Biochemist: How does a binder cover exposed leucines and a phenylalanine when they lie among lysines, arginines and acidic residues that need water or a polar partner? That is the problem at this site on a PUB domain-containing protein from Paramecium.

The target sequence is: MISSNQTKSLLESMEKNEDPSAFADALGLLEKLITNIINNPNEDKFKHIKMTVKALATRLFNIREMAQLLTCLGFIQLEQEFYLPDEEYATLLENYNTIKWQHILSQGRAEGPQQYQRAQEIVRQQQEAQKQYEKEQKEKEKIQQQMKYDRQERSLVKEKDSKANDLQFGAKVKTCEQLGINKNTGKRG

The starting design, a 64-residue minibinder, is: MSEREREREREREGERERLRRALRILVLDVPVMRELFFPGPEDDELLREWARRNLRLIMERFGL

Computed backbone of the complex, before any changes:
């Protein structure tokens, strides 16, 4: 929450200092690198962003303050790469939507005023979808807790035929994947 | 041709342009992902799968 506001402020500053097309390209590439990590949390290789790769040097790291942005996202700078430690995964997740939304905005800004207006509407729609998703998850968790309580109360009274009611909700399962894909941001919105 | 048909034709032209941009973006990014994460021949199918997923995401971003 506080981290995402700092990230947003930094992104706005960076955008003022950079060529619009170059910045949009860098954010698009960064978004894909982050998406790799979020979609494959057990794959350590995606957590290493090597500064020595020429395409990254020219497309990502030529953007001023990119090192500071990666630090805001939870990466630490090593000699030849930025690395995301496991304990900073939550930091990355908190900032993922901010990166996605800024990329959409910067791409629209680079293209022109009409495209920027469309980008703003897309971001507004995704922000509303995120808020709705969060409300639904909180409601689902309340229902699941009530179901567990009801089963505990029944087993204390009877303890005969449990019926194997062990359906589990995956509260952590692919939350970012659901947010990234589930509402389509284009003409359907 | 009615105005609605003319409007839909402009819409299709816009969609084709957005598709071309989506493909150009992917062409720029695939070599980066290969060098970083999919360097060996055993990774070729994984890279293709990555490319297909990311094309889908980019197209959705462009309203396709």
């Amino acid at each position: 929450m506080i981290s995402s506001n700092q990230t947003k402020s930094l992104l706005e500053s960076m955008e003022k200092n950079e060529d619009p097309s170059a910045f949009a390209d860098a954010l698009g590439l960064l978004e894909k690198l982050i998406t790799n990590i979020i979609n494959n949390p057990n794959e350590d290789k995606f957590k290493h962003i090597k500064m020595t790769v020429k395409a990254l040097a020219t497309r990502l790291f030529n953007i001023r303050e990119m090192a500071q942005l990666l630090t805001c996202l939870g990466f630490i700078q090593l000699e030849q790469e930025f690395y995301l430690p496991d304990e900073e995964y939550a930091t990355l997740l908190e900032n993922y939507n901010t990166i996605k939304w800024q990329h959409i905005l910067s791409q629209g800004r680079a293209e022109g005023p009409q495209q920027y207006q469309r980008a703003q509407e897309i971001v507004r729609q995704q922000q509303e979808a995120q808020k709705q998703y969060e409300k639904e998850q909180k409601e689902k968790e309340k229902i699941q807790q009530q179901m567990k309580y009801d089963r505990q109360e029944r087993s204390l009274v009877k303890e005969k035929d449990s019926k194997a009611n062990d359906l589990q909700f995956g509260a952590k399962v692919k939350t970012c994947e659901q947010l990234g894909i589930n509402k389509n941001t284009g003409k359907r919105g | 041709m009615s105005e609605r048909e003319r409007e839909r034709e402009r819409e299709r032209e816009g969609e084709r342009e957005r598709l071309r941009r989506a493909l150009r973006i992917l062409v720029l990014d695939v070599p980066v992902m290969r060098e970083l994460f999919f360097p060996g021949p055993e990774d070729d199918e994984l890279l293709r799968e990555w490319a297909r997923r990311n094309l889908r995401l980019i197209m959705e971003r462009f309203g396709l």

Structural biologist: The binder's first helix lies across the site, with further contacts from a loop and the second helix. All the structures and binding effects I describe are computed predictions, not measurements. Each variant is compared with the working design, meaning the best so far.

Biochemist: What happens with binder Asp29 to Tyr?

Structural biologist: Asp29, in the first helix, forms salt bridges with target Lys32 and Arg59. The edit is expected to reduce affinity sharply. No reliable binding arrangement emerges, probably because a bulky neutral ring cannot replace a carboxylate between two positive charges.

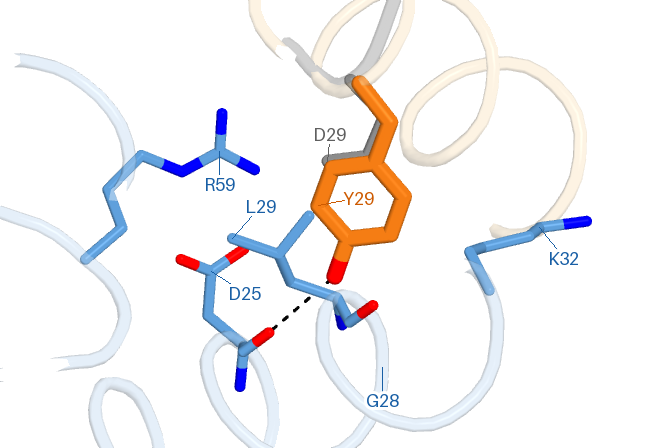
Binder Asp29 to Tyr near target Lys32 and Arg59, with the old side chain gray, the new one orange and target residues blue. The close-ups each come from a single predicted structure, whose polar contacts are dashed; a bond that most other predictions lack is treated as absent in the text.

Biochemist: And Leu36 to Trp, farther along that helix?

Structural biologist: Leu36 rests against target Lys50, Val53 and Leu56. Tryptophan makes a far poorer predicted binder, whose placement is uncertain. The indole may simply be too large for that space.

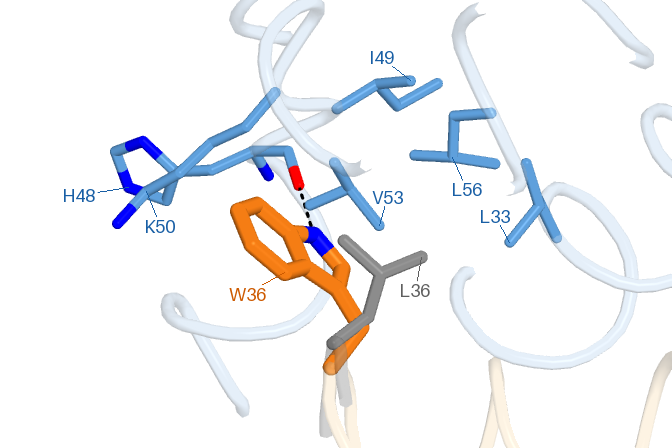
Binder Leu36 to Trp, with target Lys50, Val53 and Leu56.

Biochemist: What about Leu36 to Gln?

Structural biologist: The same leucine contacts are at stake, and predicted affinity is about unchanged. Glutamine keeps those neighbors, adds target Ile49 and hydrogen-bonds with target Lys50, including its backbone. Binder Asn54 also meets target Lys32. These additions may offset the lost hydrophobicity, but the working design keeps leucine.

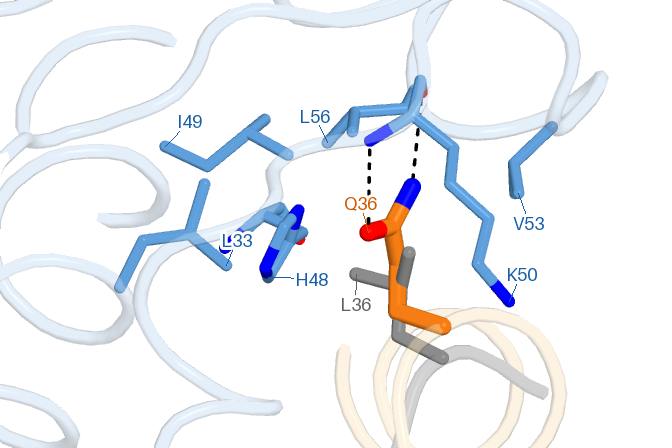
Binder Leu36 to Gln, with target Ile49, Lys50, Val53 and Leu56.

Biochemist: In the second helix, how does Trp50 to Asn fare?

Structural biologist: Trp50 lies against target Lys32 and Asn36, hydrogen-bonding to the latter. This variant is a much poorer predicted binder and cannot be placed with confidence. Asparagine can form hydrogen bonds too, but presumably lacks the ring's reach and broad surface.

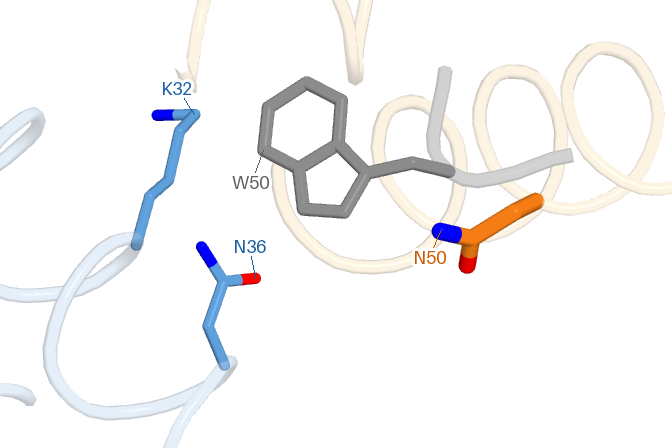
Binder Trp50 to Asn, overlaid on the working design's pose, with target Lys32 and Asn36.

Biochemist: Back in the first helix, what about Phe37 to Asp?

Structural biologist: Phe37 touches target Leu33, Lys45 and Phe46, and its backbone hydrogen-bonds to that lysine. Aspartate is expected to reduce affinity greatly, leaving no dependable picture of the complex. Burying a charge against nonpolar side chains is likely costly, even with a lysine nearby.

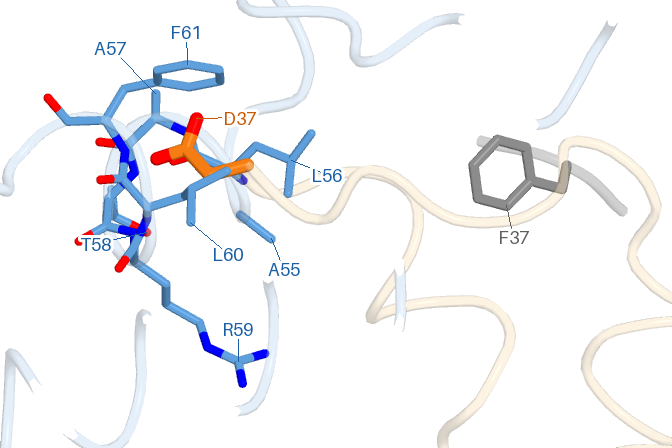
Binder Phe37 to Asp, overlaid on the working design's pose, with target Ala55 through Phe61.

Biochemist: And Phe37 to Ser?

Structural biologist: This replaces the same ring beside target Leu33 and Phe46. It too gives a far poorer predicted binder with no settled position. Since serine is neutral, losing the ring's packing seems sufficient to do the damage.

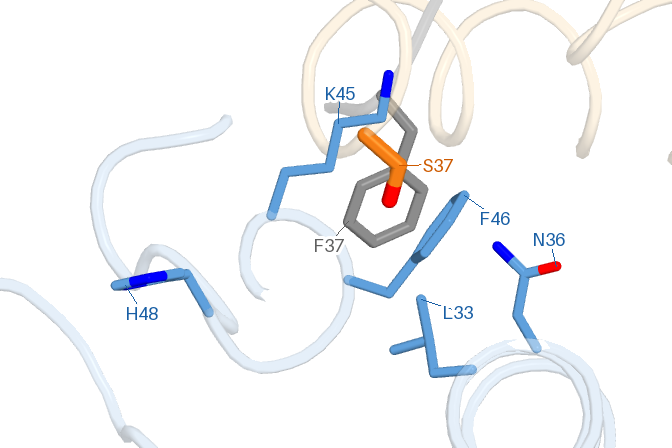
Binder Phe37 to Ser, with target Leu33, Lys45 and Phe46.

Biochemist: How about Phe37 to Tyr?

Structural biologist: Compared with phenylalanine on target Leu33, Lys45 and Phe46, tyrosine leaves expected affinity much the same. It preserves those contacts and adds a hydrogen bond to the backbone of target His48. Elsewhere, binder Ile25 meets target Lys32, and binder Glu17 approaches the like-charged target Glu111. The ring appears to be what counts, with the new bond perhaps only repaying the hydroxyl's lost water. Phenylalanine stays.

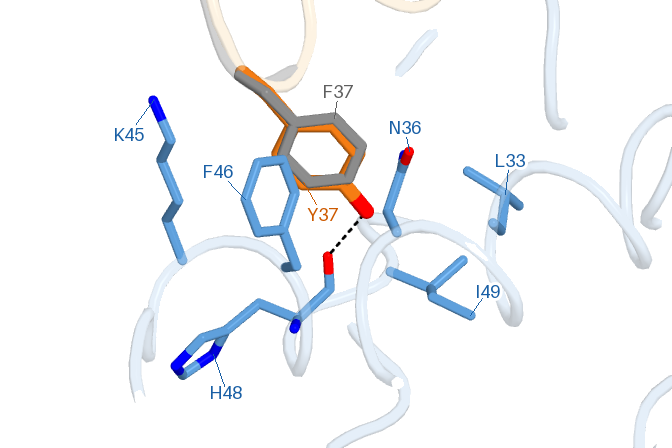
Binder Phe37 to Tyr, with target Leu33, Lys45, Phe46 and His48.

Biochemist: What does Val32 to Trp do?

Structural biologist: Val32, in the first helix, sits against target Ala55 and Leu56. The edit is expected to reduce affinity severely. There is no trustworthy arrangement to inspect, but so large a ring could hold the helix off the surface.

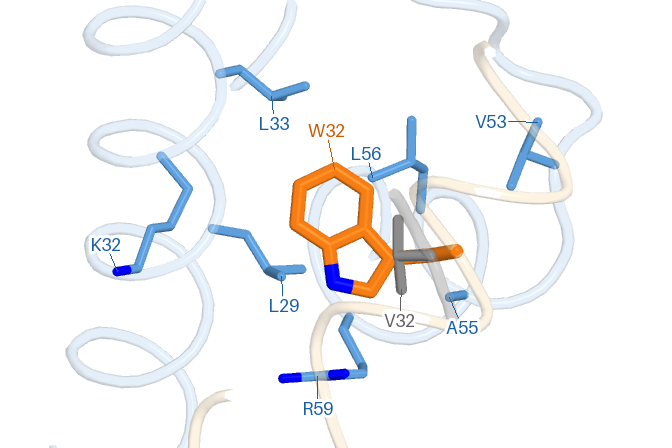
Binder Val32 to Trp, with target Leu29, Ala55, Leu56 and Arg59.

Biochemist: And Leu36 to Asp?

Structural biologist: That exchanges the leucine lying on target Lys50, Val53 and Leu56. The result is a far poorer predicted binder, without a well-defined complex. Glutamine is tolerated here, so I suspect aspartate's charge and shorter reach more than polarity itself.

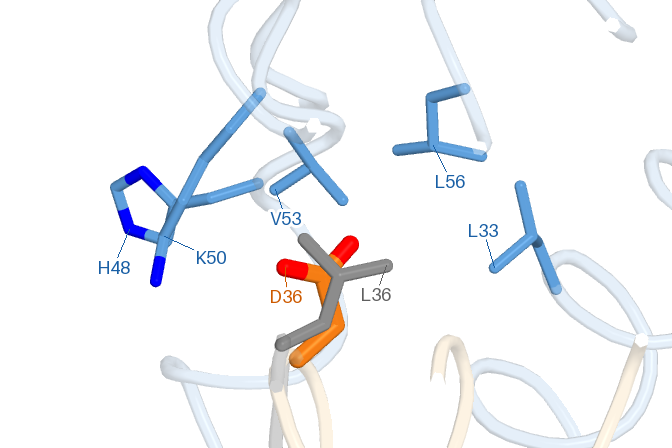
Binder Leu36 to Asp, with target Lys50, Val53 and Leu56.

Biochemist: What about Val32 to Ile?

Structural biologist: Valine's partners are again target Ala55 and Leu56. Isoleucine is expected to enhance affinity and enters the working design. It retains both partners and reaches target Leu29 and Arg59. Binder Ile25 gains contact with target Lys32, while binder Trp50 loses its packing against target Asn36. One extra carbon plausibly fills a gap too small for tryptophan.

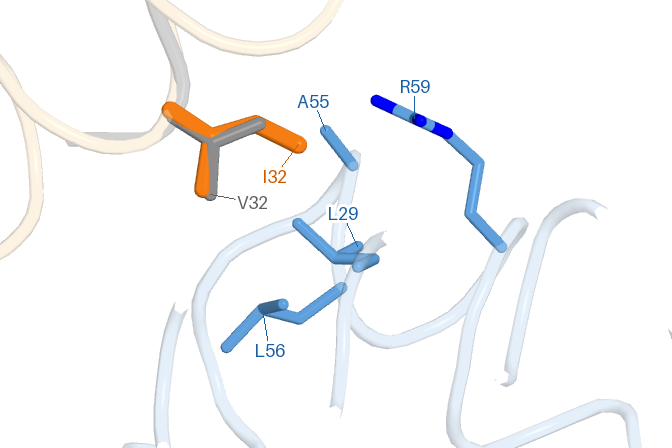
Binder Val32 to Ile, with target Leu29, Ala55, Leu56 and Arg59.

Biochemist: How does Arg24 to Glu turn out?

Structural biologist: Arg24, in the first helix, only grazes target Asp25. The variant is a better predicted binder, so the edit is carried forward. Glu24 has no lasting partner, but binder Arg18 now touches target Glu111. Binder Ile25 leaves target Lys32, and binder Arg61 loses its salt bridge to target Glu31 and hydrogen bond to target His103. These contacts do not clearly explain the gain, though a negative charge may suit the vicinity of target Arg59.

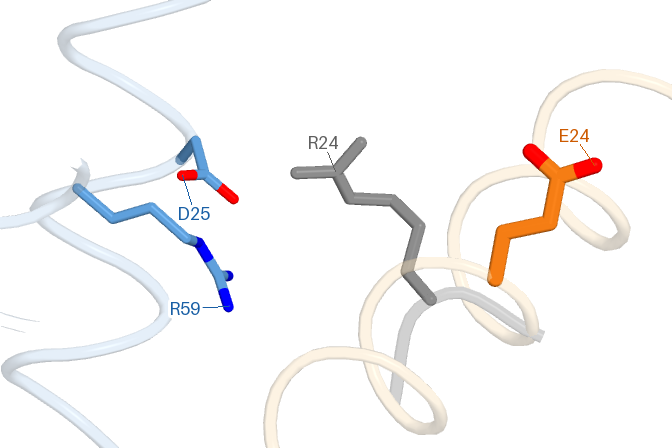
Binder Arg24 to Glu, with target Asp25 and Arg59.

Biochemist: And Leu46 to Gln, in the second helix?

Structural biologist: Leu46 makes no consistent contact with the target. The edit is expected to reduce affinity greatly. Glutamine hydrogen-bonds to target Lys45, but the binder shifts: its Arg18, Met33 and Leu36 lose target Glu111, Leu33 and Lys50, respectively. Leucine may support the binder's own fold, or the new bond may favor a less suitable position.

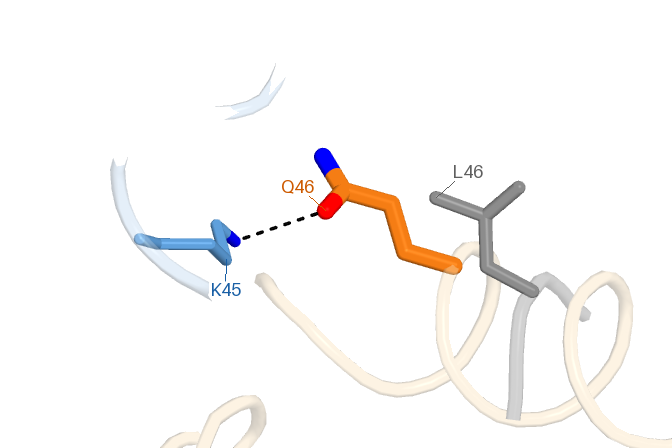
Binder Leu46 to Gln, with target Lys45.

Biochemist: What about Glu49 to Ala, on the same helix?

Structural biologist: Glu49 also lacks a regular target partner. Predicted affinity hardly moves, and alanine finds no partner either, suggesting that this side chain matters little to the interface. Glutamate stays.

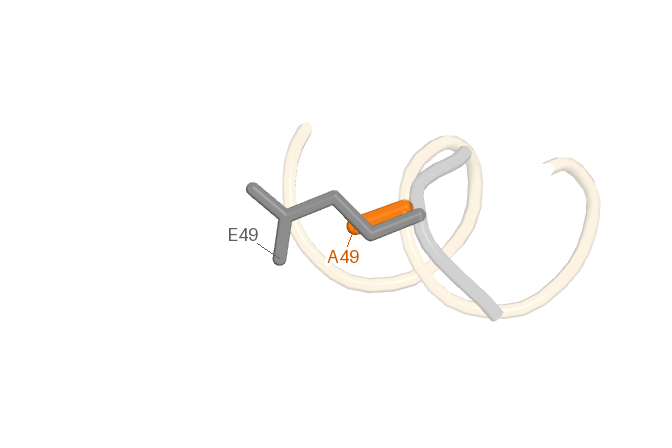
Binder Glu49 to Ala, with no target residue close enough to draw.

Biochemist: What happens with Phe37 to Thr?

Structural biologist: Phe37 still contacts target Leu33, Lys45 and Phe46. Threonine yields a much poorer predicted binder. It touches the latter two but loses Leu33 and the backbone hydrogen bond to Lys45. The binder shifts, making new contacts through its Met33, Leu36 and Phe38, while its Asp29 and Ile32 lose their interactions with target Arg59 and its Arg18 leaves target Glu111. The ring apparently helps position the whole helix.

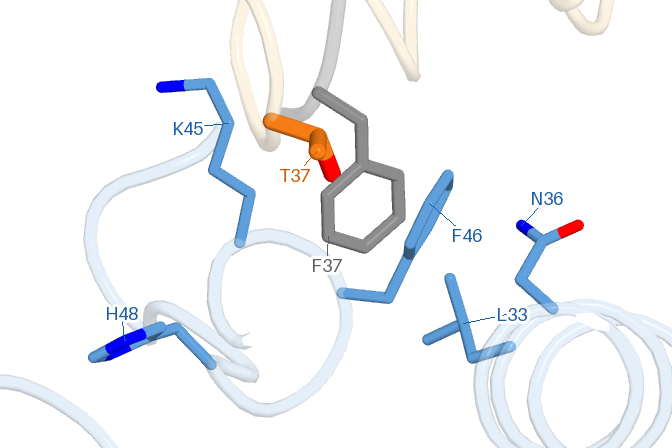
Binder Phe37 to Thr, with target Leu33, Lys45 and Phe46.

Biochemist: And Pro31 to Glu?

Structural biologist: Pro31 lies in the first helix without any persistent target contact. This edit is expected to enhance affinity, and the working design adopts it. The glutamate has no stable partner either, yet binder Arg18 gains target Gln115, and binder Arg61 forms a hydrogen bond to target Gln107 and a salt bridge to target Glu111. The effect is probably indirect: replacing proline restores a backbone hydrogen-bond donor and may let the helix sit better.

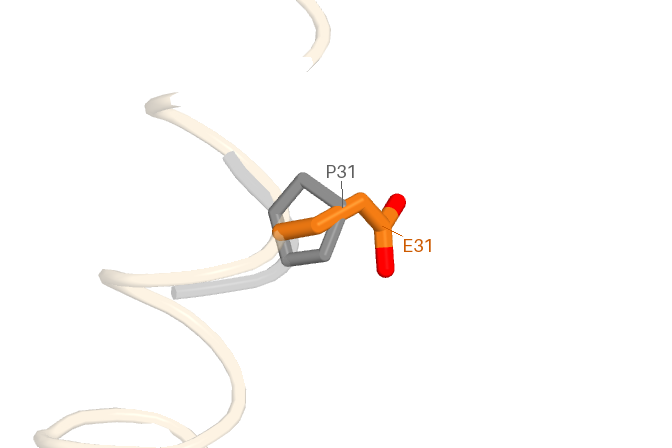
Binder Pro31 to Glu, with no target residue close enough to draw.

Biochemist: How about Arg18 to His?

Structural biologist: Arg18, in the first helix, leans on target Glu111 and Gln115, near the like-charged target Arg118. The variant is a comparable predicted binder. Histidine keeps both contacts without the close pairing of positive charges, but perhaps gives up some attraction to the glutamate. Arginine remains.

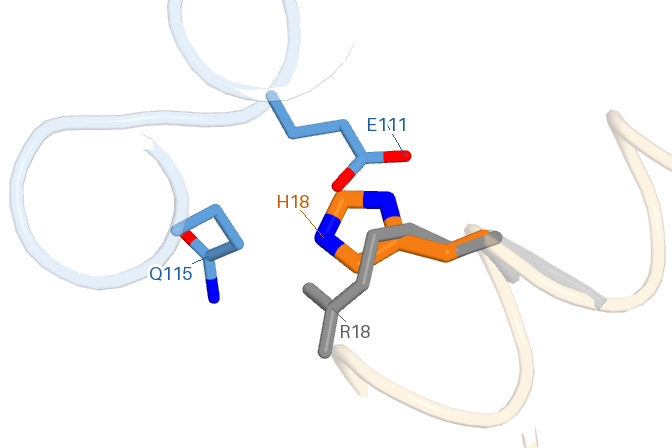
Binder Arg18 to His, with target Glu111 and Gln115.

Biochemist: What does Phe37 to Tyr do in the present working design?

Structural biologist: The phenylalanine's neighbors remain target Leu33, Lys45 and Phe46. Expected affinity is again essentially unchanged. Tyrosine keeps the existing interactions and hydrogen-bonds to the backbone of target His48, reinforcing the inference that the ring matters more than the hydroxyl. The edit is not retained.

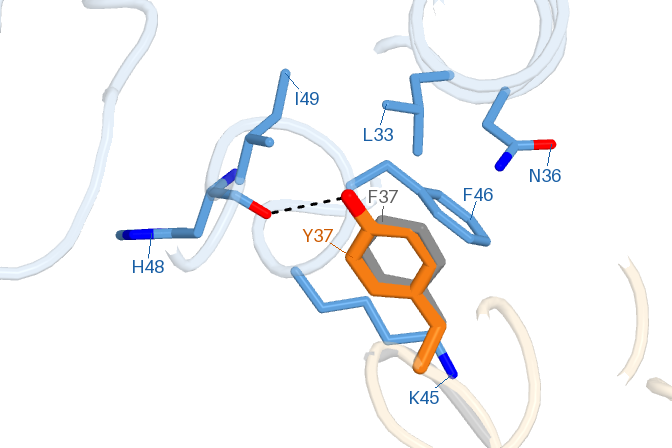
Binder Phe37 to Tyr, with target Leu33, Lys45, Phe46 and His48.

Biochemist: Which design comes out best overall?

Structural biologist: The one combining Val32 to Ile, Arg24 to Glu and Pro31 to Glu. It is a far better predicted binder than the starting design, with a confidently modelled interface.

Its sequence is: MSEREREREREREGERERLRRALEILVLDVEIMRELFFPGPEDDELLREWARRNLRLIMERFGL

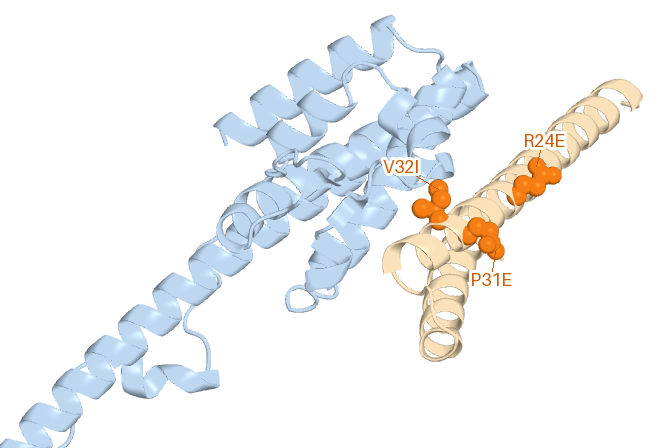
The final complex, with the target pale blue, the binder pale orange and the changed binder side chains Glu24, Glu31 and Ile32 as orange spheres.

Biochemist: So what does this target want from a binder?

Structural biologist: The predictions favor a closely fitted nonpolar face with polar partners at its edge. On the binder, that means an aromatic ring at position 37, phenylalanine or tyrosine, against target Leu33 and Phe46; isoleucine at 32 against target Leu29, Ala55 and Leu56; and a medium-sized neutral residue, leucine or glutamine, at 36. Binder Asp29 supplies negative charge for target Lys32 and Arg59, while binder Trp50 covers that lysine and hydrogen-bonds to target Asn36.

Away from direct contact, they favor glutamate at binder positions 24 and 31, and leucine over glutamine at 46. They argue against tryptophan at 32 or 36, aspartate at 36, tyrosine at 29, and small polar replacements for the rings at 37 and 50. Here, preserving shape and packing appears to matter more than adding a hydrogen bond.